Scientist: The target is bacterial phosphopantetheine adenylyltransferase: MNKKLAIYPGTFDPVTNGHIDIVERSLDIFDEIIIAVLVNKNKKPVFSTEERVSLLKKATAHLNGVKVGSYDGLLVDYLRNNKCNVVLRGLRAATDLEYEFQLATTNNMMDPGIETVFLMTSNNYTFLTSSVIREAYSCGGELPKCVPDVVHKALKEKFSK

The starting minibinder is: MKLEIIYPSKNKIIYRIKYKEGKNIPIIYIIHESDDKEELKSFEEFVIELLKKKGKVKIIYRN

Predicted complex (target, then binder):
């Protein structure tokens, strides 16, 4: 097997430049990345699943080897459906490693063939989360340098009223 | 557990962690790239100490 595929799961509500940085750097390792948007039925997202997928596609249109999909339910089932055994995750800080290690172990217990690859977030994006973005724009602020331009415009439209 | 620390370049460290869970041996990779040598060193020390707290660790250094 010479093709290297990884799945990058998350809510991406919305995608940030921190997420794009991880995807860009992962293409030095993997031939193909599927960005997998989790349908989160337990929270009220700012963007619908369809909007999140669309924004991701637009934000990664300049990258070769990137696909965008969505899933509902277990990540391990999505991996099997895509014949993929690699989960890509970003790490913001060393203290996140303890909790992410447990999650990676849990996925492996469900399917022993699953491997997890962590990429450390670049220092420029250490504190950047979708939650920080949502909070800023909901309060009338803007962070245009922290998100793709298409996301900045979508956030302004979502919160203009 | 087994920790391989790989130095592909001066600004990049790859950690390969083999971790026994019953009969399963999950493999976890961490890829850390930084222009700041102190960040690289501090994170390496943190990974080693974290794994040592979880149990006996065999550490292998590779170039």
């Amino acid at each position: 097997m010479n093709k290297k595929l990884a799945i990058y799961p998350g809510t991406f509500d919305p995608v940030t430049n921190g997420h794009i940085d991880i995807v860009e750097r992962s293409l030095d390792i993997f031939d193909e990345i599927i960005i997998a948007v989790l349908v989160n039925k337990n929270k009220k997202p700012v963007f619908s699943t369809e909007e999140r997928v669309s924004l991701l596609k637009k934000a990664t249109a300049h990258l070769n080897g990137v696909k965008v999909g969505s899933y509902d339910g277990l990540l391990v089932d999505y991996l099997r459906n895509n014949k993929c055994n690699v989960v890509l995750r970003g790490l913001r800080a060393a203290t996140d490693l303890e909790y992410e290690f447990q999650l990676a172990t849990t996925n492996n217990m469900m399917d022993p063939g699953i491997e997890t690859v962590f990429l450390m977030t670049s220092n420029n994006y250490t504190f950047l989360t979708s939650s920080v973005i949502r909070e800023a724009y909901s309060c009338g602020g803007e962070l245009p340098k922290c998100v793709p331009d298409v996301v900045h415009k979508a956030l302004k439209e979502k919160f203009s009223k | 557990m087994k920790l391989e620390i790989i130095y592909p370049s001066k600004n990049k460290i790859i950690y390969r962690i083999k971790y026994k869970e019953g009969k399963n041996i999950p493999i976890i990779y961490i890829i850390h790239e930084s222009d700041d040598k102190e960040e690289l060193k501090s994170f390496e020390e943190f990974v080693i100490e974290l794994l040592k707290k979880k149990g006996k660790v065999k550490i292998i250094y590779r170039n």

All structures here are modeled, so every effect on binding is a prediction rather than a measurement.

How should I31M, in the binder's third strand, rank against the starting design?

Colleague: Below it in predicted binding, so the start remains the incumbent. Like isoleucine, methionine rests against target I29, V117 and L119 and forms backbone hydrogen bonds with F118 and M120. The unchanged contacts don't explain the drop, though a β-branched side chain may suit this strand better than a flexible one.

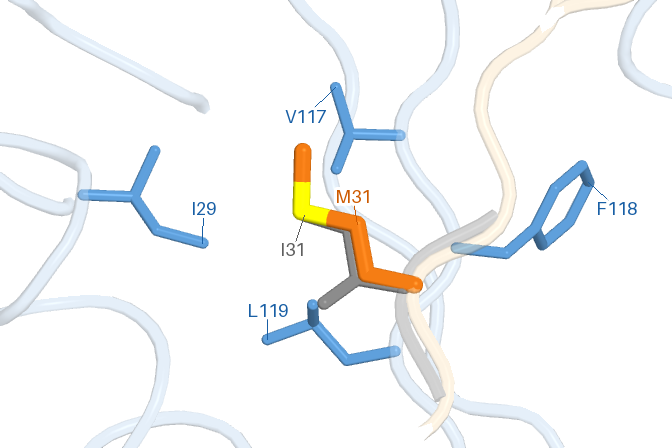
Binder I31M beside target I29, V117, F118 and L119, with the old side chain gray, the new one orange and target residues blue. These views use one predicted model apiece and draw its polar contacts as dashes; some don't hold up in repeat predictions, and the text doesn't count them.

Scientist: How do you rate I30L in that strand together with F46R in the first helix?

Colleague: Most likely neutral for predicted binding, so neither is kept. Leucine preserves the contacts with target L97 and F118 and adds M120. Arginine still meets target A94 but gives up phenylalanine's contact with L97, while binder I31 loses target V117. The nonpolar gains and losses may offset each other.

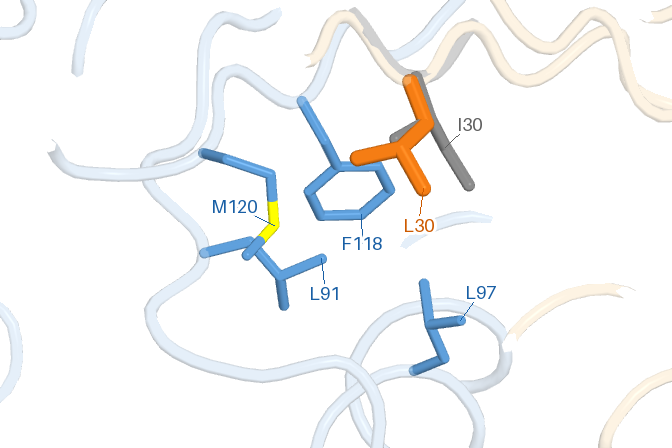
Binder I30L with target L91, L97, F118 and M120.

Scientist: Tell me if I27R, in the third strand, compromises binding.

Colleague: No, predicted binding is about the same, and the incumbent stays. Isoleucine only grazes target E115 and T116, whereas arginine hydrogen-bonds to the backbone of P112 and pairs its own backbone with T116. Binder L50 gains target F101, but binder K54 loses it, and binder I31 loses target V117. New hydrogen bonds need not bring a net gain.

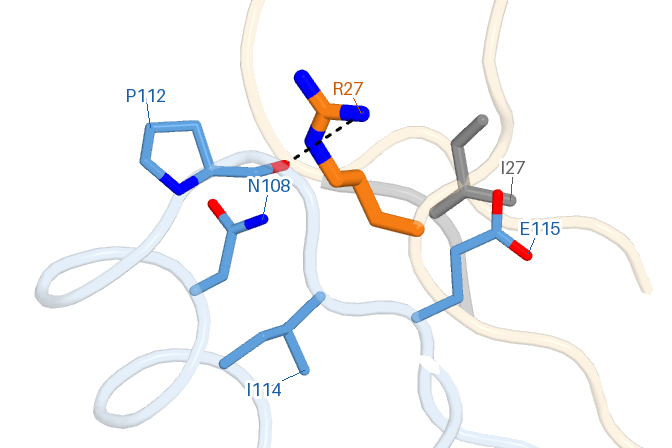
Binder I27R with target N108, P112, I114 and E115.

Scientist: Is the design with the loop replacements Y19Q and I25K worse at binding than the incumbent?

Colleague: No, it's predicted to be better, and both carry forward. Glutamine largely gives up tyrosine's contact with target T105. Lysine forms a salt bridge with target E115, where isoleucine has no steady partner. Binder I27 gains target N108 and a backbone hydrogen bond with T116, while binder P26 and I31 lose target N108 and V117, respectively. The charge pairing is a plausible cause, but neither replacement appears alone.

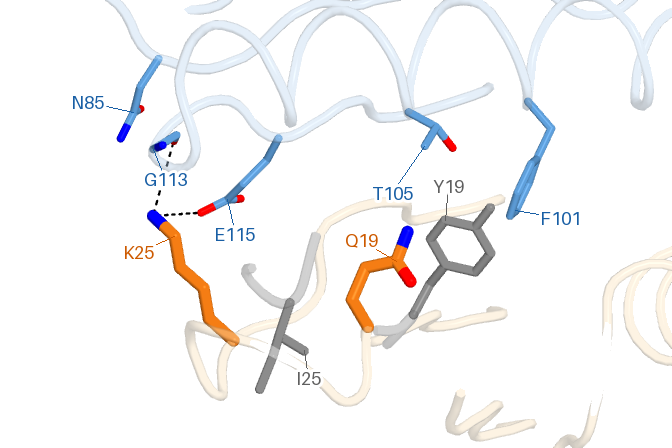
Binder Y19Q and I25K with target N85, F101, T105, G113 and E115.

Scientist: Would F46Y with K54I, both in the first helix, make a stronger or a weaker candidate?

Colleague: Neither; it seems equivalent in the models and is set aside. Tyrosine keeps the ring's contacts with target A94 and L97 and adds a hydrogen bond to the A94 backbone. Isoleucine scarcely reaches target F101, which the longer lysine lies against. These effects may cancel, or both may be small.

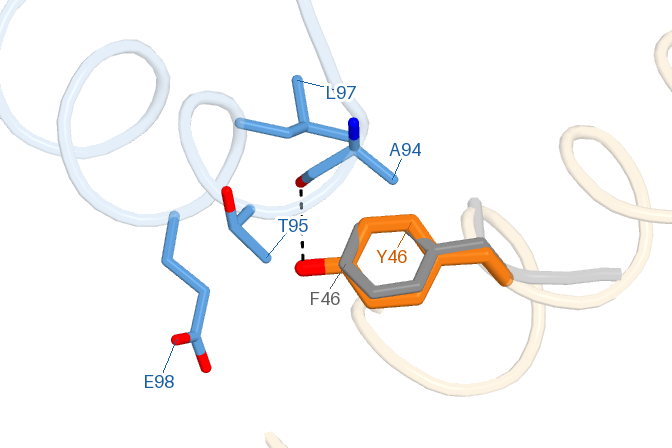
Binder F46Y with target A94, T95, L97 and E98.

Scientist: Where does L50F, in the same helix, rank against the incumbent?

Colleague: Above it in predicted binding, making this the new incumbent. Leucine touches target L97 and E98; phenylalanine keeps both and reaches F101. Binder K54 also gains a salt bridge with target E98, although binder I30 loses target L97 and binder I31 loses target I29. The larger aromatic side chain probably fills the space along the target helix more fully.

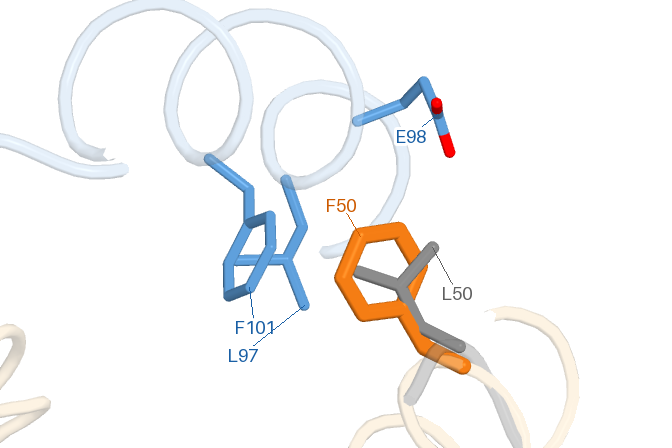
Binder L50F with target L97, E98 and F101.

Scientist: Rate the helix replacements F46W and F50L as a pair.

Colleague: Most likely harmful, by the predictions, so the incumbent stands. Tryptophan adds target T95 to phenylalanine's contacts with A94 and L97. Leucine loses target F101, and the salt bridge from binder K54 to target E98 disappears, though binder I30 regains target L97. Undoing L50F could account for the decline without tryptophan being at fault.

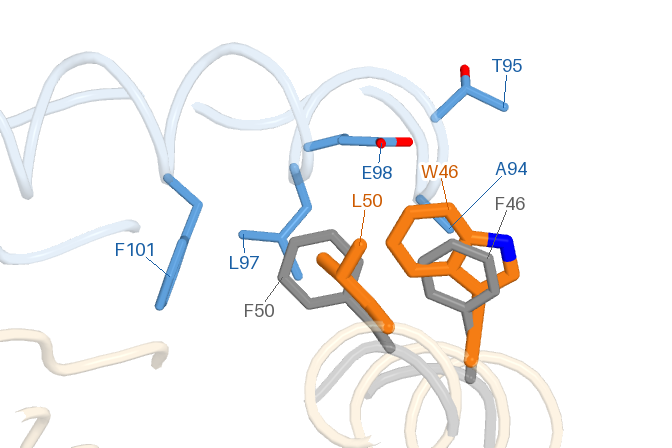
Binder F46W and F50L with target A94, T95, L97, E98 and F101.

Scientist: Does I13T in the second strand, combined with F46Y, compromise binding?

Colleague: No, binding is expected to stay about level, and neither is kept. Binder position 13 has no lasting target contact with either side chain. Tyrosine again retains target A94 and L97 and adds the hydrogen bond to the A94 backbone, which may only repay the cost of taking its hydroxyl out of water.

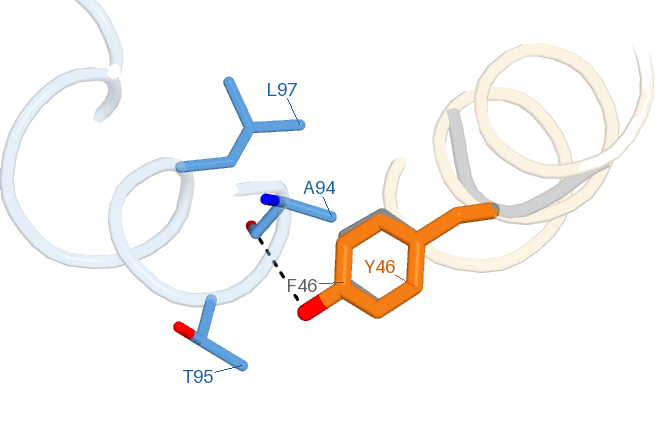
Binder F46Y with target A94, T95 and L97.

Scientist: Is a design with P26H in the loop and Y29W in the third strand worse than the incumbent?

Colleague: No, their predicted binding is comparable, so the incumbent remains. Proline only brushes target E115, while histidine meets T105 and N108 and hydrogen-bonds to the A104 backbone. Tryptophan keeps tyrosine's backbone pairing and its contact with target V117, and hydrogen-bonds to E115 where tyrosine leans on it. Binder I27 trades target N108 for E115. The contacts don't explain why no gain follows.

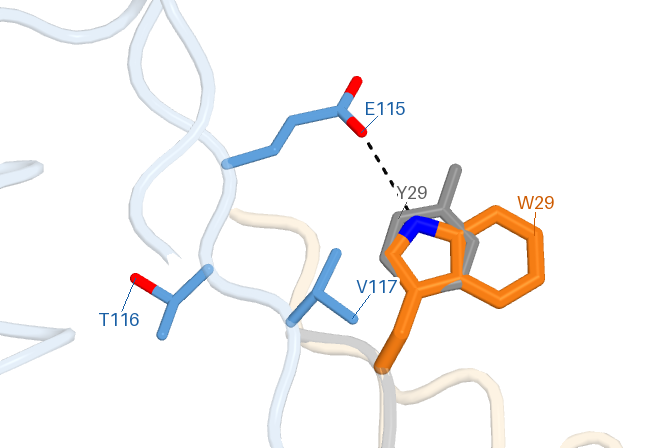
Binder Y29W with target E115, T116 and V117.

Scientist: Would I27H and H32Y, both in the third strand, give a stronger or a weaker candidate?

Colleague: An equivalent one, the models suggest, and it is not carried forward. Histidine at 27 keeps isoleucine's contact with target N108 and its backbone bond to T116. Tyrosine at 32 sits against target M120 as histidine does. Both positions seem to allow some variety.

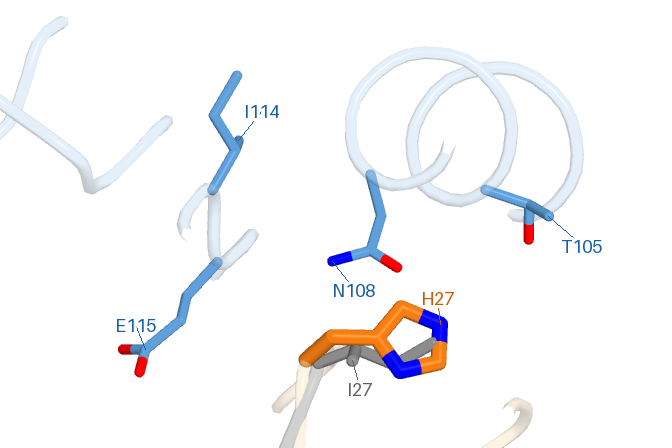
Binder I27H with target T105, N108, I114 and E115.

Scientist: How should H32F, with D35K in the following loop, rank against the incumbent?

Colleague: Below it in computed binding, so both are dropped. Phenylalanine retains histidine's contact with target M120, and neither aspartate nor lysine at 35 steadily touches the target. The contacts leave this unexplained. The charge reversal or the loss of a polar group at 32 might matter, but the pair doesn't separate them.

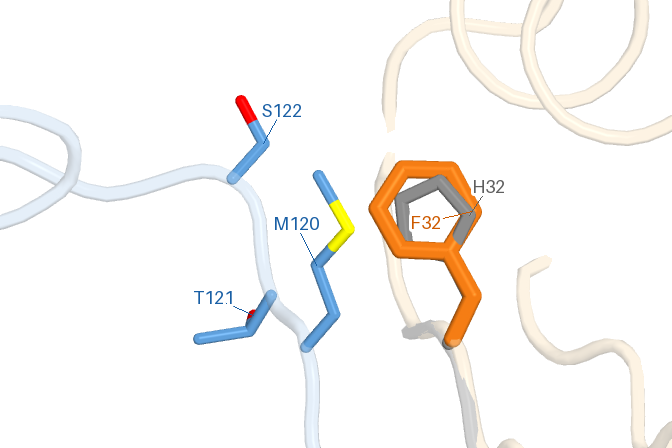
Binder H32F with target M120, T121 and S122.

Scientist: What is your rating of S34T in that loop with L51A in the first helix?

Colleague: Most likely harmful to predicted binding, and the incumbent holds. Threonine, like serine, only skims target N123. Alanine loses leucine's contact with target F101, although binder I30 picks up target L97 and M120. Less nonpolar cover over target F101 is the likelier cause, but L51A is not isolated here.

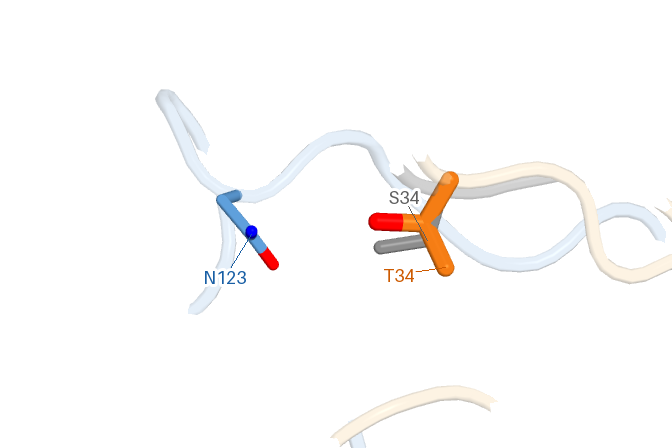
Binder S34T with target N123.

Scientist: Tell me if the strand replacements Y29H and H32V compromise binding.

Colleague: No, modeled binding is essentially unchanged, as is the incumbent. Histidine at 29 keeps tyrosine's backbone bonds to target T116 and F118 and its contact with V117, and now hydrogen-bonds to E115. Valine at 32 still reaches target M120, so that contact apparently needs no ring.

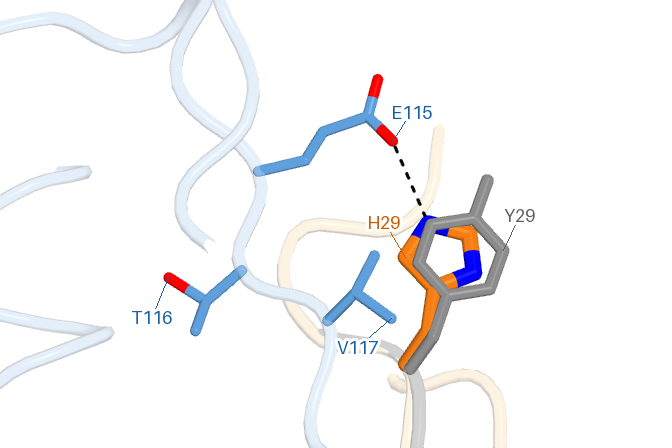
Binder Y29H with target E115, T116 and V117.

Scientist: Is F46Y on its own worse at binding than the incumbent?

Colleague: No, they're predicted to be comparable, so it isn't adopted here. Either ring lies against target A94 and L97. This time tyrosine makes no hydrogen bond to the A94 backbone, which suggests that bond is marginal.

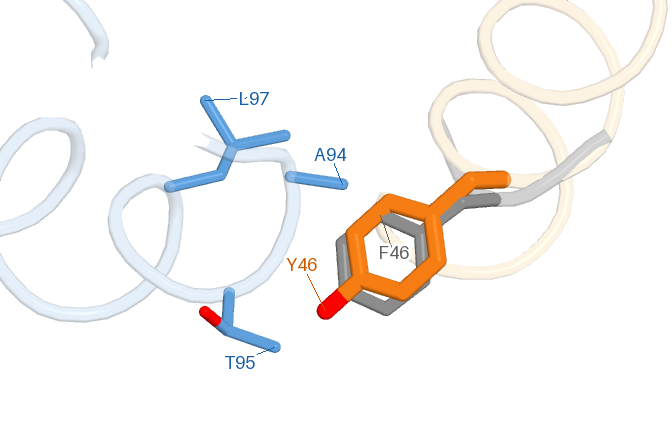
Binder F46Y beside target A94, T95 and L97.

Scientist: Would I31W in the third strand with F50R in the helix be a stronger or a weaker candidate?

Colleague: Far weaker, according to the predictions, and both are discarded. Tryptophan keeps isoleucine's backbone bonds and its contact with target L119, and adds target I29. Arginine exchanges phenylalanine's packing against target L97, E98 and F101 for a salt bridge with E98. Binder P26 gains target N108, but binder I27 loses both N108 and its backbone bond to target T116, and binder F43 loses target A94. A charge in a largely nonpolar patch, extra bulk on the strand, or both may unsettle the interface.

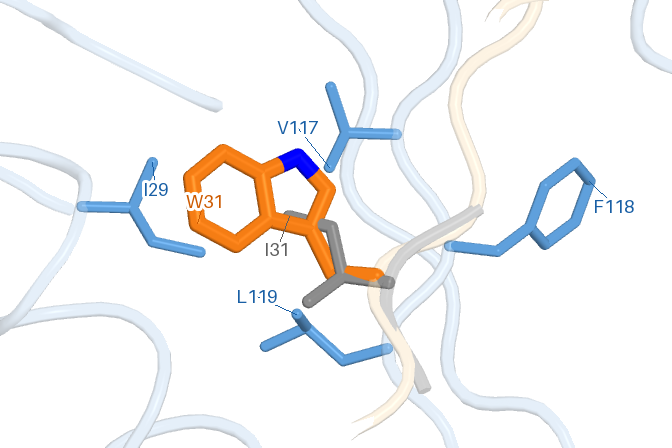
Binder I31W with target I29, V117, F118 and L119.

Scientist: Where does Y29T in the third strand, together with F46Y, rank?

Colleague: Above the incumbent in predicted binding, and it takes over. Threonine gives up tyrosine's packing against target E115 and V117, hydrogen-bonds to E115 and keeps the backbone pairing with T116 and F118. Binder Y46 retains target A94 and L97 and bonds to the A94 backbone. Since F46Y alone is neutral, the gain points to Y29T, by itself or in concert with Y46. Tryptophan and histidine at 29 also bond to target E115 in designs that stay level, so threonine's small size and preference for strands may be what counts.

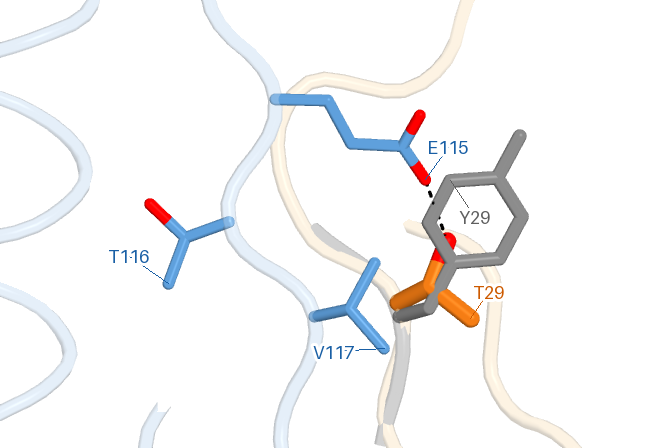
Binder Y29T with target E115, T116 and V117.

Scientist: How do you rate V47L, in the first helix?

Colleague: Most likely neutral in the models, so valine stays. The longer leucine settles against target L97, which valine hardly reaches, but binder Y46 loses its hydrogen bond to the target A94 backbone. Extra bulk here seems to offer no net benefit.

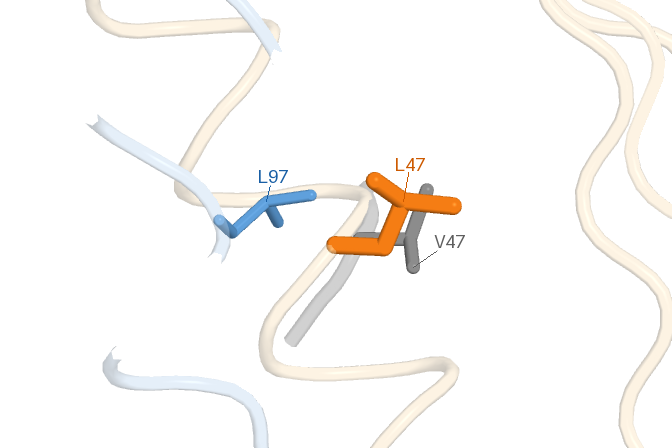
Binder V47L with target L97.

Scientist: Which design is best overall?

Colleague: The one carrying Y19Q, I25K, Y29T, F46Y and L50F. Its predicted binding ranks far above the start's, and its interface is modeled with confidence: MKLEIIYPSKNKIIYRIKQKEGKNKPIITIIHESDDKEELKSFEEYVIEFLKKKGKVKIIYRN

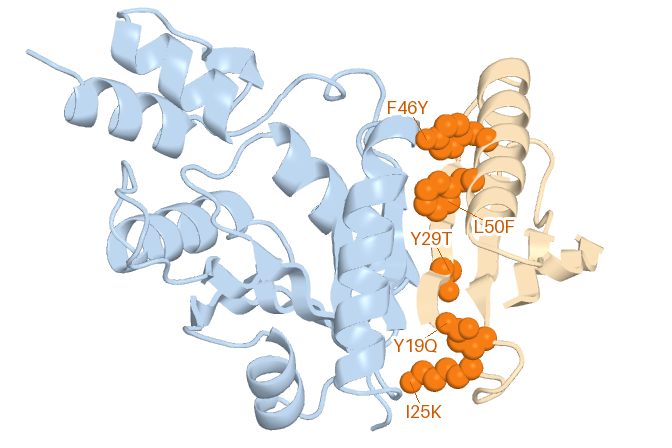
The whole final complex, with the target pale blue, the binder pale orange and side chains that differ from the start as orange spheres.

Scientist: What does this target want from a binder?

Colleague: The predictions favor a binder strand whose positions 27, 29 and 31 pair with the backbone of target T116, F118 and M120. Along it, they favor a small hydrogen-bonding threonine at 29, facing target E115, and isoleucine at 31, against target I29 and L119. Nonpolar binder I28 and I30 cover target F118, while positions 27 and 32 tolerate several side chains. Binder Q19 and K25 are favored as a pair, though in the final model K25 bonds to the target G113 backbone instead of forming the E115 salt bridge.

Against the target helix, they favor aromatic residues at binder 46 and 50, alongside F43, with L51 and K54 covering target F101 and K54 also pairing with target E98. They disfavor methionine at 31 and the combinations that shrink 50 or 51, join H32F with D35K or, above all, put tryptophan at 31 with arginine at 50.